Researcher: The target is head decoration protein D of bacteriophage lambda, and the binder is a 116-residue nanobody.

Target sequence: MGLTGVKRTGTQGFQKVVFENVVDTLPGGLILDVKKADYPNGYVPEGTLVGRDPATGIGKVLTAVDGAIKPIGLTHRASEVSDGGNTFANGVVISGTARIKALPSVLQTIAADLAKALPRITLV

Starting nanobody: QLQLVESGGGLVQAGGSLRLSCTASGSTEIMGWFRQGPGKEREFVAVIFWGGSSTYYVDSVKGRFTISRDNAKNTLYLQMNSLKSEDTAVYYCAANKGGEIEFAYWGKGTRVTVSS

Where is the binding site?

Modeller: Mostly on target helices and loops, around Asp38, Thr63 and the stretch from Pro104 to Asp113. The nanobody meets it with residues 99 to 103 of its CDR3 loop, plus Ile30, Phe44, Val47, Phe49 and Tyr56. Numbering is sequential along each chain, not an antibody scheme. All structures and binding changes here are computed predictions, not measurements.

Researcher: Does changing the binder's Phe103 to His reduce its hold on the target?

Modeller: Yes, the predicted hold is greatly reduced. Phe103 lies against target Ser105, Val106 and Thr109, with a backbone hydrogen bond to Ser105. The mutant cannot be placed reliably, perhaps because the smaller, more polar ring covers that patch poorly.

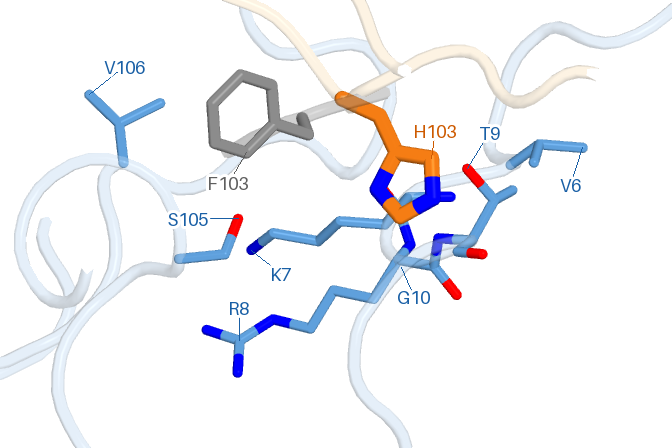
Phe103 to His, overlaid on the earlier pose near target Ser105 and Val106, with the old side chain gray, the new one orange and target residues blue. Throughout, dashed lines are the polar contacts of just the one model drawn; the text follows the consensus of the predictions, so the two can differ.

Researcher: Is Phe103 to Tyr better, worse or the same?

Modeller: About the same in the prediction, so the start remains our working design. Tyrosine keeps phenylalanine's contacts and adds a hydrogen bond to target Thr109, while binder Ile30 and Phe49 lose touch with target Thr63. The six-membered ring seems to matter more than the hydroxyl.

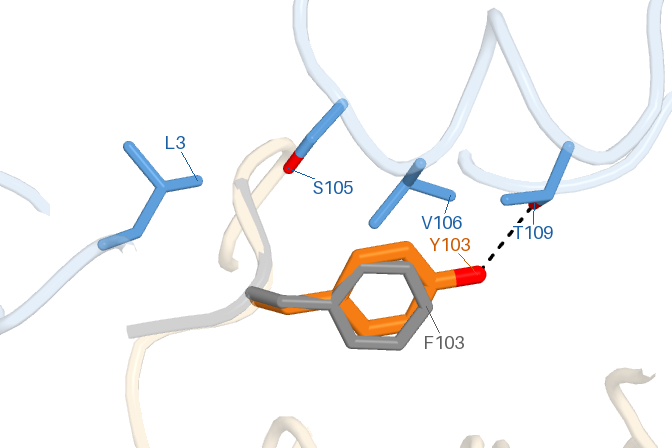
Phe103 to Tyr, beside target Ser105, Val106 and Thr109.

Researcher: If the Val47 to His mutant were built, would it beat the working design?

Modeller: Probably not; it is predicted to fall far short. Valine rests against target Thr109, and with histidine no dependable binding arrangement emerges. A bulkier, polar ring may not fit there.

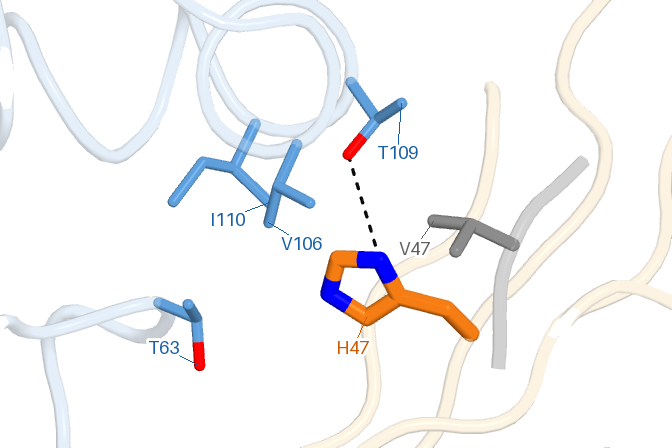
Val47 to His, near target Val106, Thr109 and Ile110.

Researcher: Does Ile101 to Trp outperform the working design?

Modeller: No, it underperforms badly in the model. Ile101 nestles among target Pro45, Thr48, Val61, Thr63, Pro104 and Leu107, and shares a backbone hydrogen bond with Val106. Tryptophan is probably too large for that pocket, and the mutant's placement is uncertain.

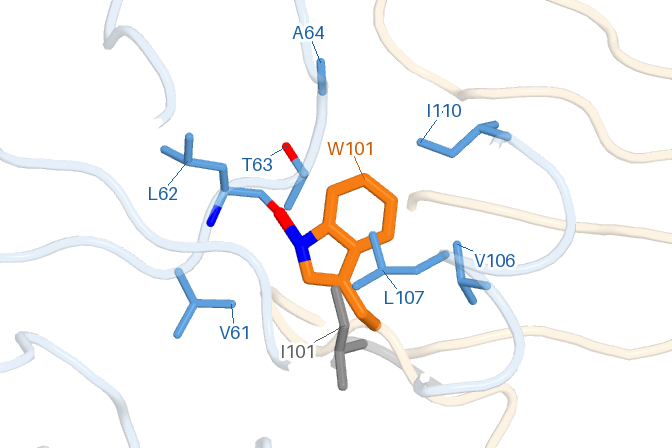
Ile101 to Trp, among target Val61, Thr63, Val106 and Leu107.

Researcher: Which way does binding move with Ile101 to Thr?

Modeller: Predicted binding goes down, though less than with tryptophan, and again there is no trustworthy pose. Threonine is branched like isoleucine but shorter and polar, so it would presumably underfill this largely nonpolar pocket.

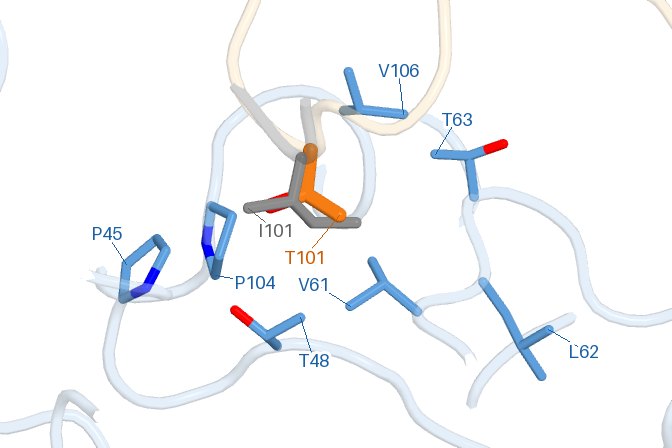
Ile101 to Thr, among target Pro45, Thr48, Val61 and Pro104.

Researcher: Is the Glu102 to Asp mutant a tighter or a looser binder?

Modeller: Much looser, as modelled. Glu102 forms a salt bridge with target Arg8, leans on Pro104 and hydrogen-bonds to both the backbone and side chain of Ser105. The mutant has no reliable pose. Aspartate keeps the charge but is one carbon shorter, which suggests that reach matters.

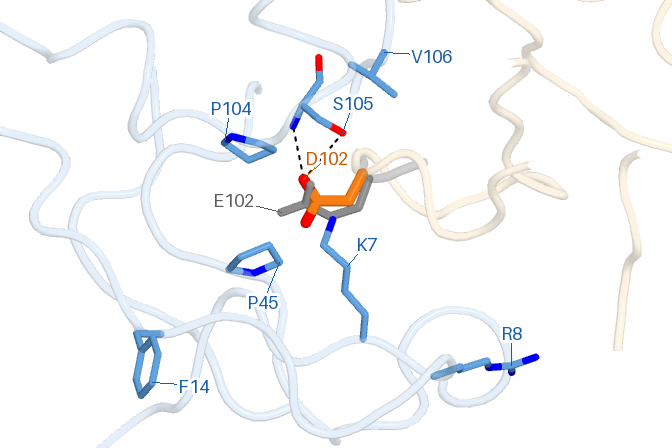
Glu102 to Asp, near target Arg8, Pro104 and Ser105.

Researcher: Does Ser54 to Lys weaken the hold?

Modeller: No, the predicted hold becomes far firmer. Serine only grazes target Asp66, whereas the long, positive lysine forms a salt bridge with it, the likely source of the gain. Binder Glu29 also gains a hydrogen bond to target Thr63, while binder Ile30 loses its contact there. Lys54 joins the working design.

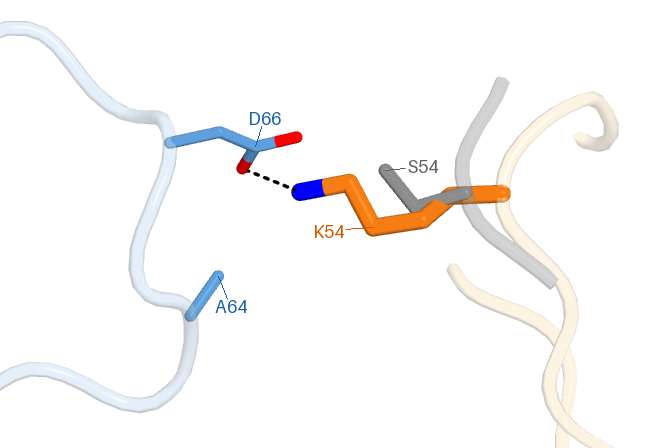
Ser54 to Lys, beside target Ala64 and Asp66.

Researcher: How does Phe49 to Tyr compare with that design: better, worse or the same?

Modeller: Better, by prediction, and it is carried forward. Phenylalanine touches target Ala64 and Ile110. Tyrosine gives up Ile110 but stays against Ala64 and hydrogen-bonds to the backbone of Thr63. Its hydroxyl plausibly fastens the ring to this target loop.

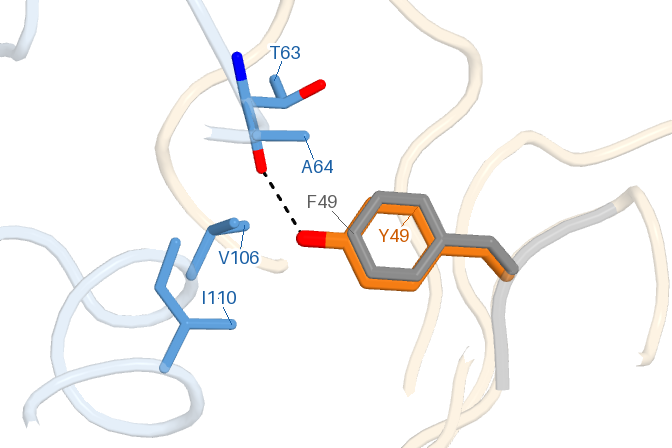
Phe49 to Tyr, beside target Thr63, Ala64 and Ile110.

Researcher: Would a Glu102 to Ile mutant beat the working design?

Modeller: Probably not; it is expected to fall short. In the working design, Glu102 contacts target Pro104 and makes its hydrogen bonds to Ser105, though the Arg8 salt bridge is absent. Isoleucine retains only the Pro104 contact, and losing those hydrogen bonds is the likely cost.

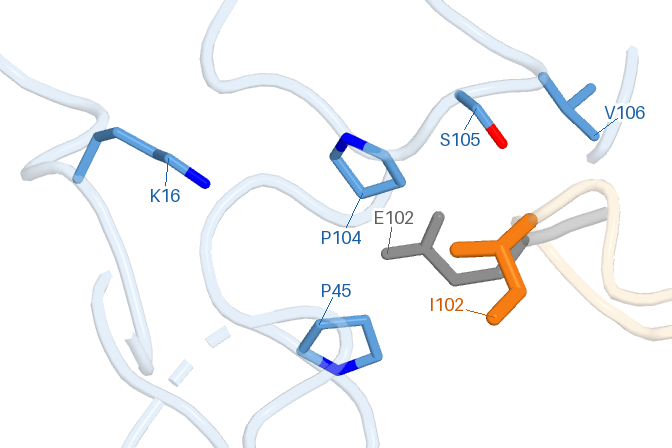
Glu102 to Ile, near target Pro104 and Ser105.

Researcher: Is it fair to say Glu102 to Gln outperforms the working design?

Modeller: No, predicted performance is on par, and Glu102 stays. Glutamine has the same reach and preserves both the contact with target Pro104 and the hydrogen bonds to Ser105. The negative charge therefore looks dispensable.

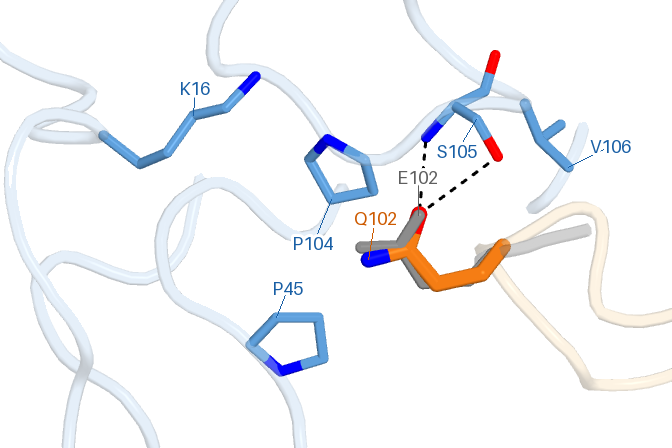
Glu102 to Gln, near target Pro104 and Ser105.

Researcher: In which direction, if any, does Tyr56 to Met shift binding?

Modeller: Downward, in the model. Tyrosine lies across target Thr109, Ile110 and Asp113, and hydrogen-bonds to Asp113. Methionine still reaches Ile110 and Asp113 but loses the bond and the Thr109 contact. This helix seems to prefer a broad ring with a donor at its tip.

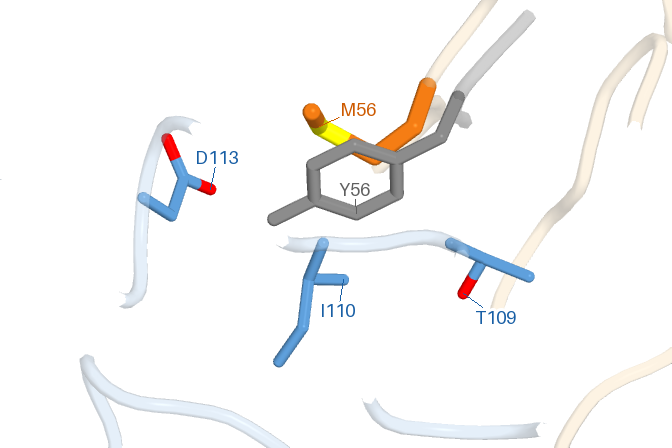
Tyr56 to Met, against target Thr109, Ile110 and Asp113.

Researcher: Does Glu102 to Arg make binding tighter or looser?

Modeller: Far looser, by prediction, with no pose firm enough to read contacts from. Arginine is longer and positive, and its side chain cannot accept hydrogen bonds as glutamate and glutamine can. Any of those differences could spoil the fit at target Ser105.

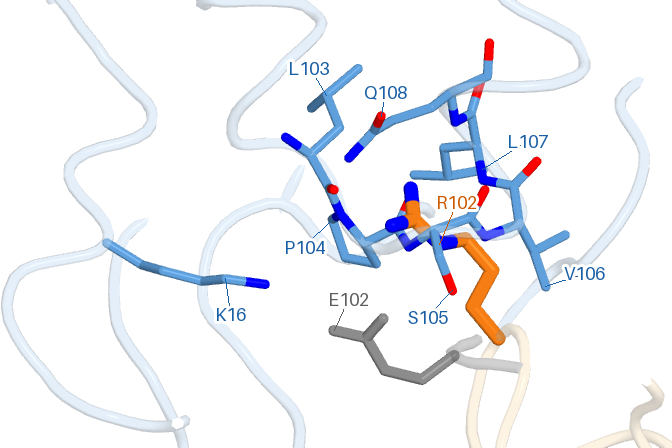
Glu102 to Arg, overlaid on the earlier pose near target Lys16, Pro104 and Ser105.

Researcher: Does Gly98 to Glu reduce the hold?

Modeller: No, the computed hold is essentially unaffected, so glycine stays. Either residue only brushes target Asp38, suggesting a peripheral position. Binder Asn96 picks up a contact with target Val106, without evident benefit.

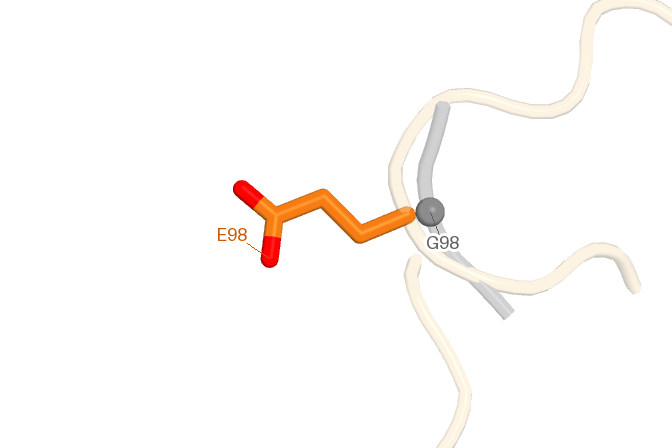
Gly98 to Glu, with no target residue near enough to be drawn.

Researcher: Is Tyr49 to Ile better, worse or the same?

Modeller: Much worse for predicted binding. Isoleucine loses the hydrogen bond to target Thr63 and the contact with Ala64, and scarcely reaches Ile110, so it seems too short. Binder Glu29 and Ile30 also lose packing. New contacts from binder Trp50 to target Ala64 and binder Lys54 to target Asp113 do not compensate.

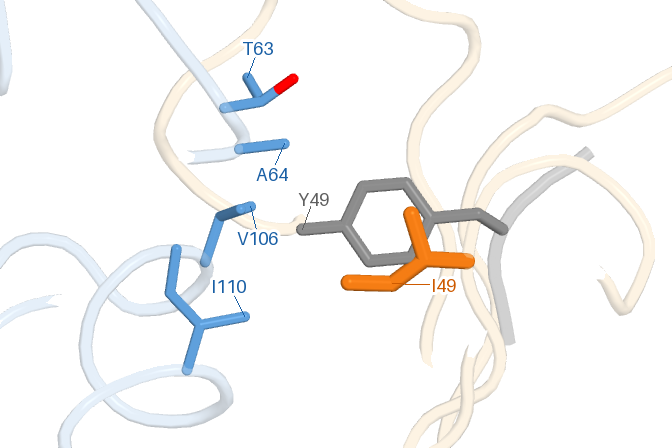
Tyr49 to Ile, near target Thr63, Ala64, Val106 and Ile110.

Researcher: If built, would Glu100 to Leu beat the working design?

Modeller: Probably not; the prediction puts it behind. Glu100 sits against target Asp38, putting like charges close together. Leucine removes that repulsion and touches both Asp38 and Tyr39. However, binder Gly99 loses its backbone hydrogen bond to target Tyr39, and binder Ile101 loses target Pro45 and Val61. Disturbing those neighbours may outweigh the relief.

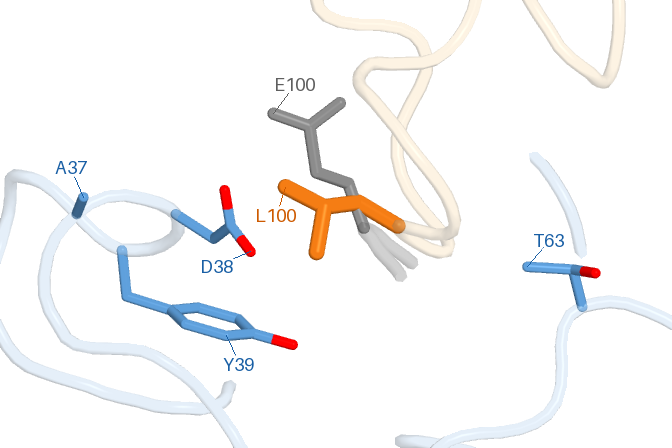
Glu100 to Leu, beside target Ala37, Asp38 and Tyr39.

Researcher: Does Tyr49 to Arg outperform the working design?

Modeller: No, it is predicted to underperform. Arginine hydrogen-bonds to both the backbone and side chain of target Thr63, but no longer rests on Ala64. Binder Lys54 gains a salt bridge to target Asp113, and binder Asn96 replaces Ile30 against target Val106. Hydrogen bonding apparently cannot substitute for the ring's packing.

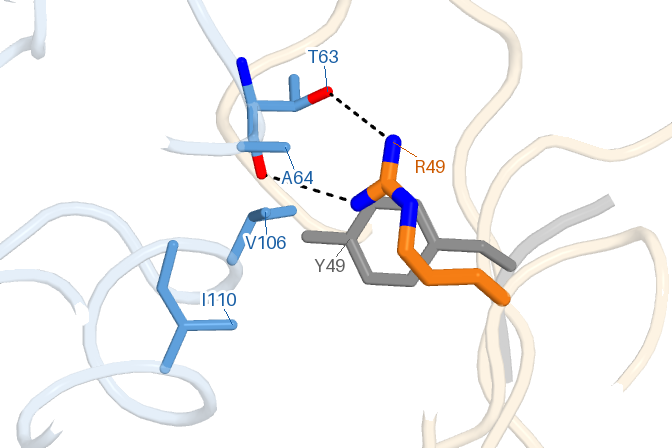
Tyr49 to Arg, near target Thr63, Ala64 and Val106.

Researcher: Which way does binding go with Glu100 to Gln?

Modeller: Upward: predicted binding improves, and Gln100 enters the working design. Glutamine stays against target Asp38, sheds the like charge and hydrogen-bonds to that residue's backbone. Binder Ile101 also gains a backbone hydrogen bond to target Tyr39. The neutral amide seems to relieve repulsion without unsettling the loop as leucine does.

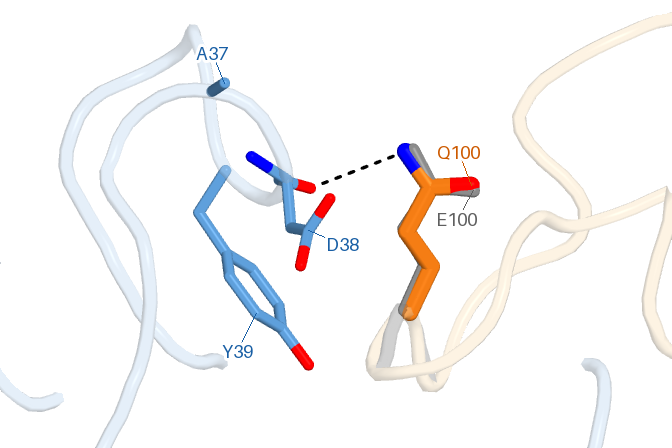
Glu100 to Gln, beside target Ala37, Asp38 and Tyr39.

Researcher: With Gln100 in place, is Tyr49 to Ile tighter or looser?

Modeller: Looser, as modelled, though the drop is less severe than before. The links to target Thr63 and Ala64 vanish, and isoleucine finds no lasting partner. Contacts shift elsewhere, including a salt bridge from binder Lys54 to target Asp113, but apparently do not make up for the tyrosine.

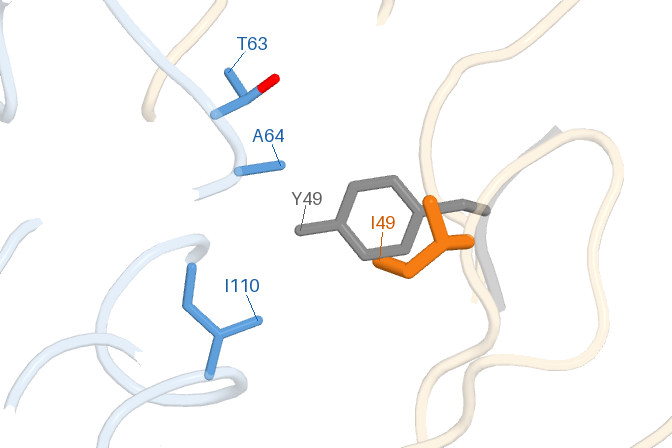
Tyr49 to Ile, near target Thr63, Ala64 and Ile110.

Researcher: Does Val47 to Ala reduce the hold?

Modeller: Yes, the predicted hold is reduced. Both residues touch target Thr109, so that contact alone does not explain it. Binder Gln100 loses its hydrogen bond to target Asp38 and binder Ile30 leaves target Val106, while binder Tyr56 and Asn96 gain contacts. The smaller side chain may let the interface settle differently.

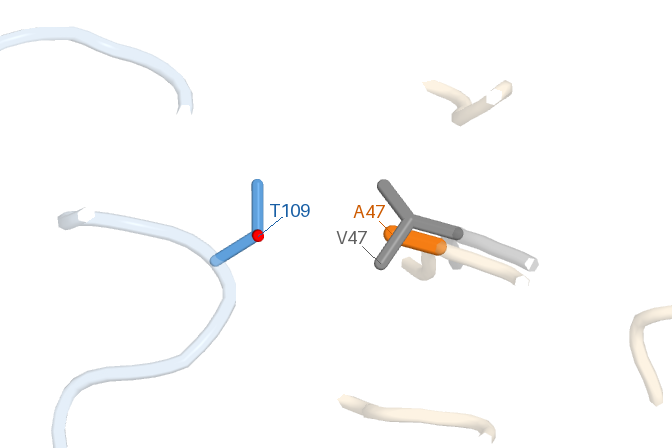
Val47 to Ala, beside target Thr109.

Researcher: Which design comes out best overall?

Modeller: The one combining Ser54 to Lys, Phe49 to Tyr and Glu100 to Gln. It is predicted to bind far better than the start, with a confidently modelled interface.

Its sequence: QLQLVESGGGLVQAGGSLRLSCTASGSTEIMGWFRQGPGKEREFVAVIYWGGSKTYYVDSVKGRFTISRDNAKNTLYLQMNSLKSEDTAVYYCAANKGGQIEFAYWGKGTRVTVSS

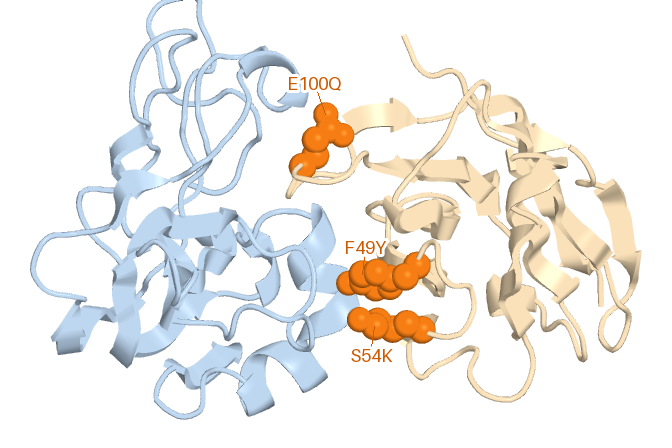
The whole final complex, with the target pale blue, the binder pale orange, and binder Tyr49, Lys54 and Gln100 as orange spheres.

Researcher: What does this target want from a binder?

Modeller: The predictions favor a closely fitted nonpolar centre. Binder Ile101 fills the pocket around target Pro45, Val61 and Leu107, phenylalanine or tyrosine at 103 covers the helix at target Ser105 and Val106, and binder Val47 meets target Thr109.

Around that centre, they favor polar groups with enough reach: binder Lys54 for target Asp66, binder Tyr49 for target Thr63 and Ala64, binder Tyr56 for target Asp113, and glutamate or glutamine at 102 for target Ser105. Beside target Asp38, neutral glutamine at 100 does better than glutamate or leucine.

In the binder, they argue against histidine at 47 or 103, alanine at 47, oversized or small polar residues at 101, and giving up the rings at 49 and 56. At 102, they disfavor a shorter, nonpolar or long positive side chain.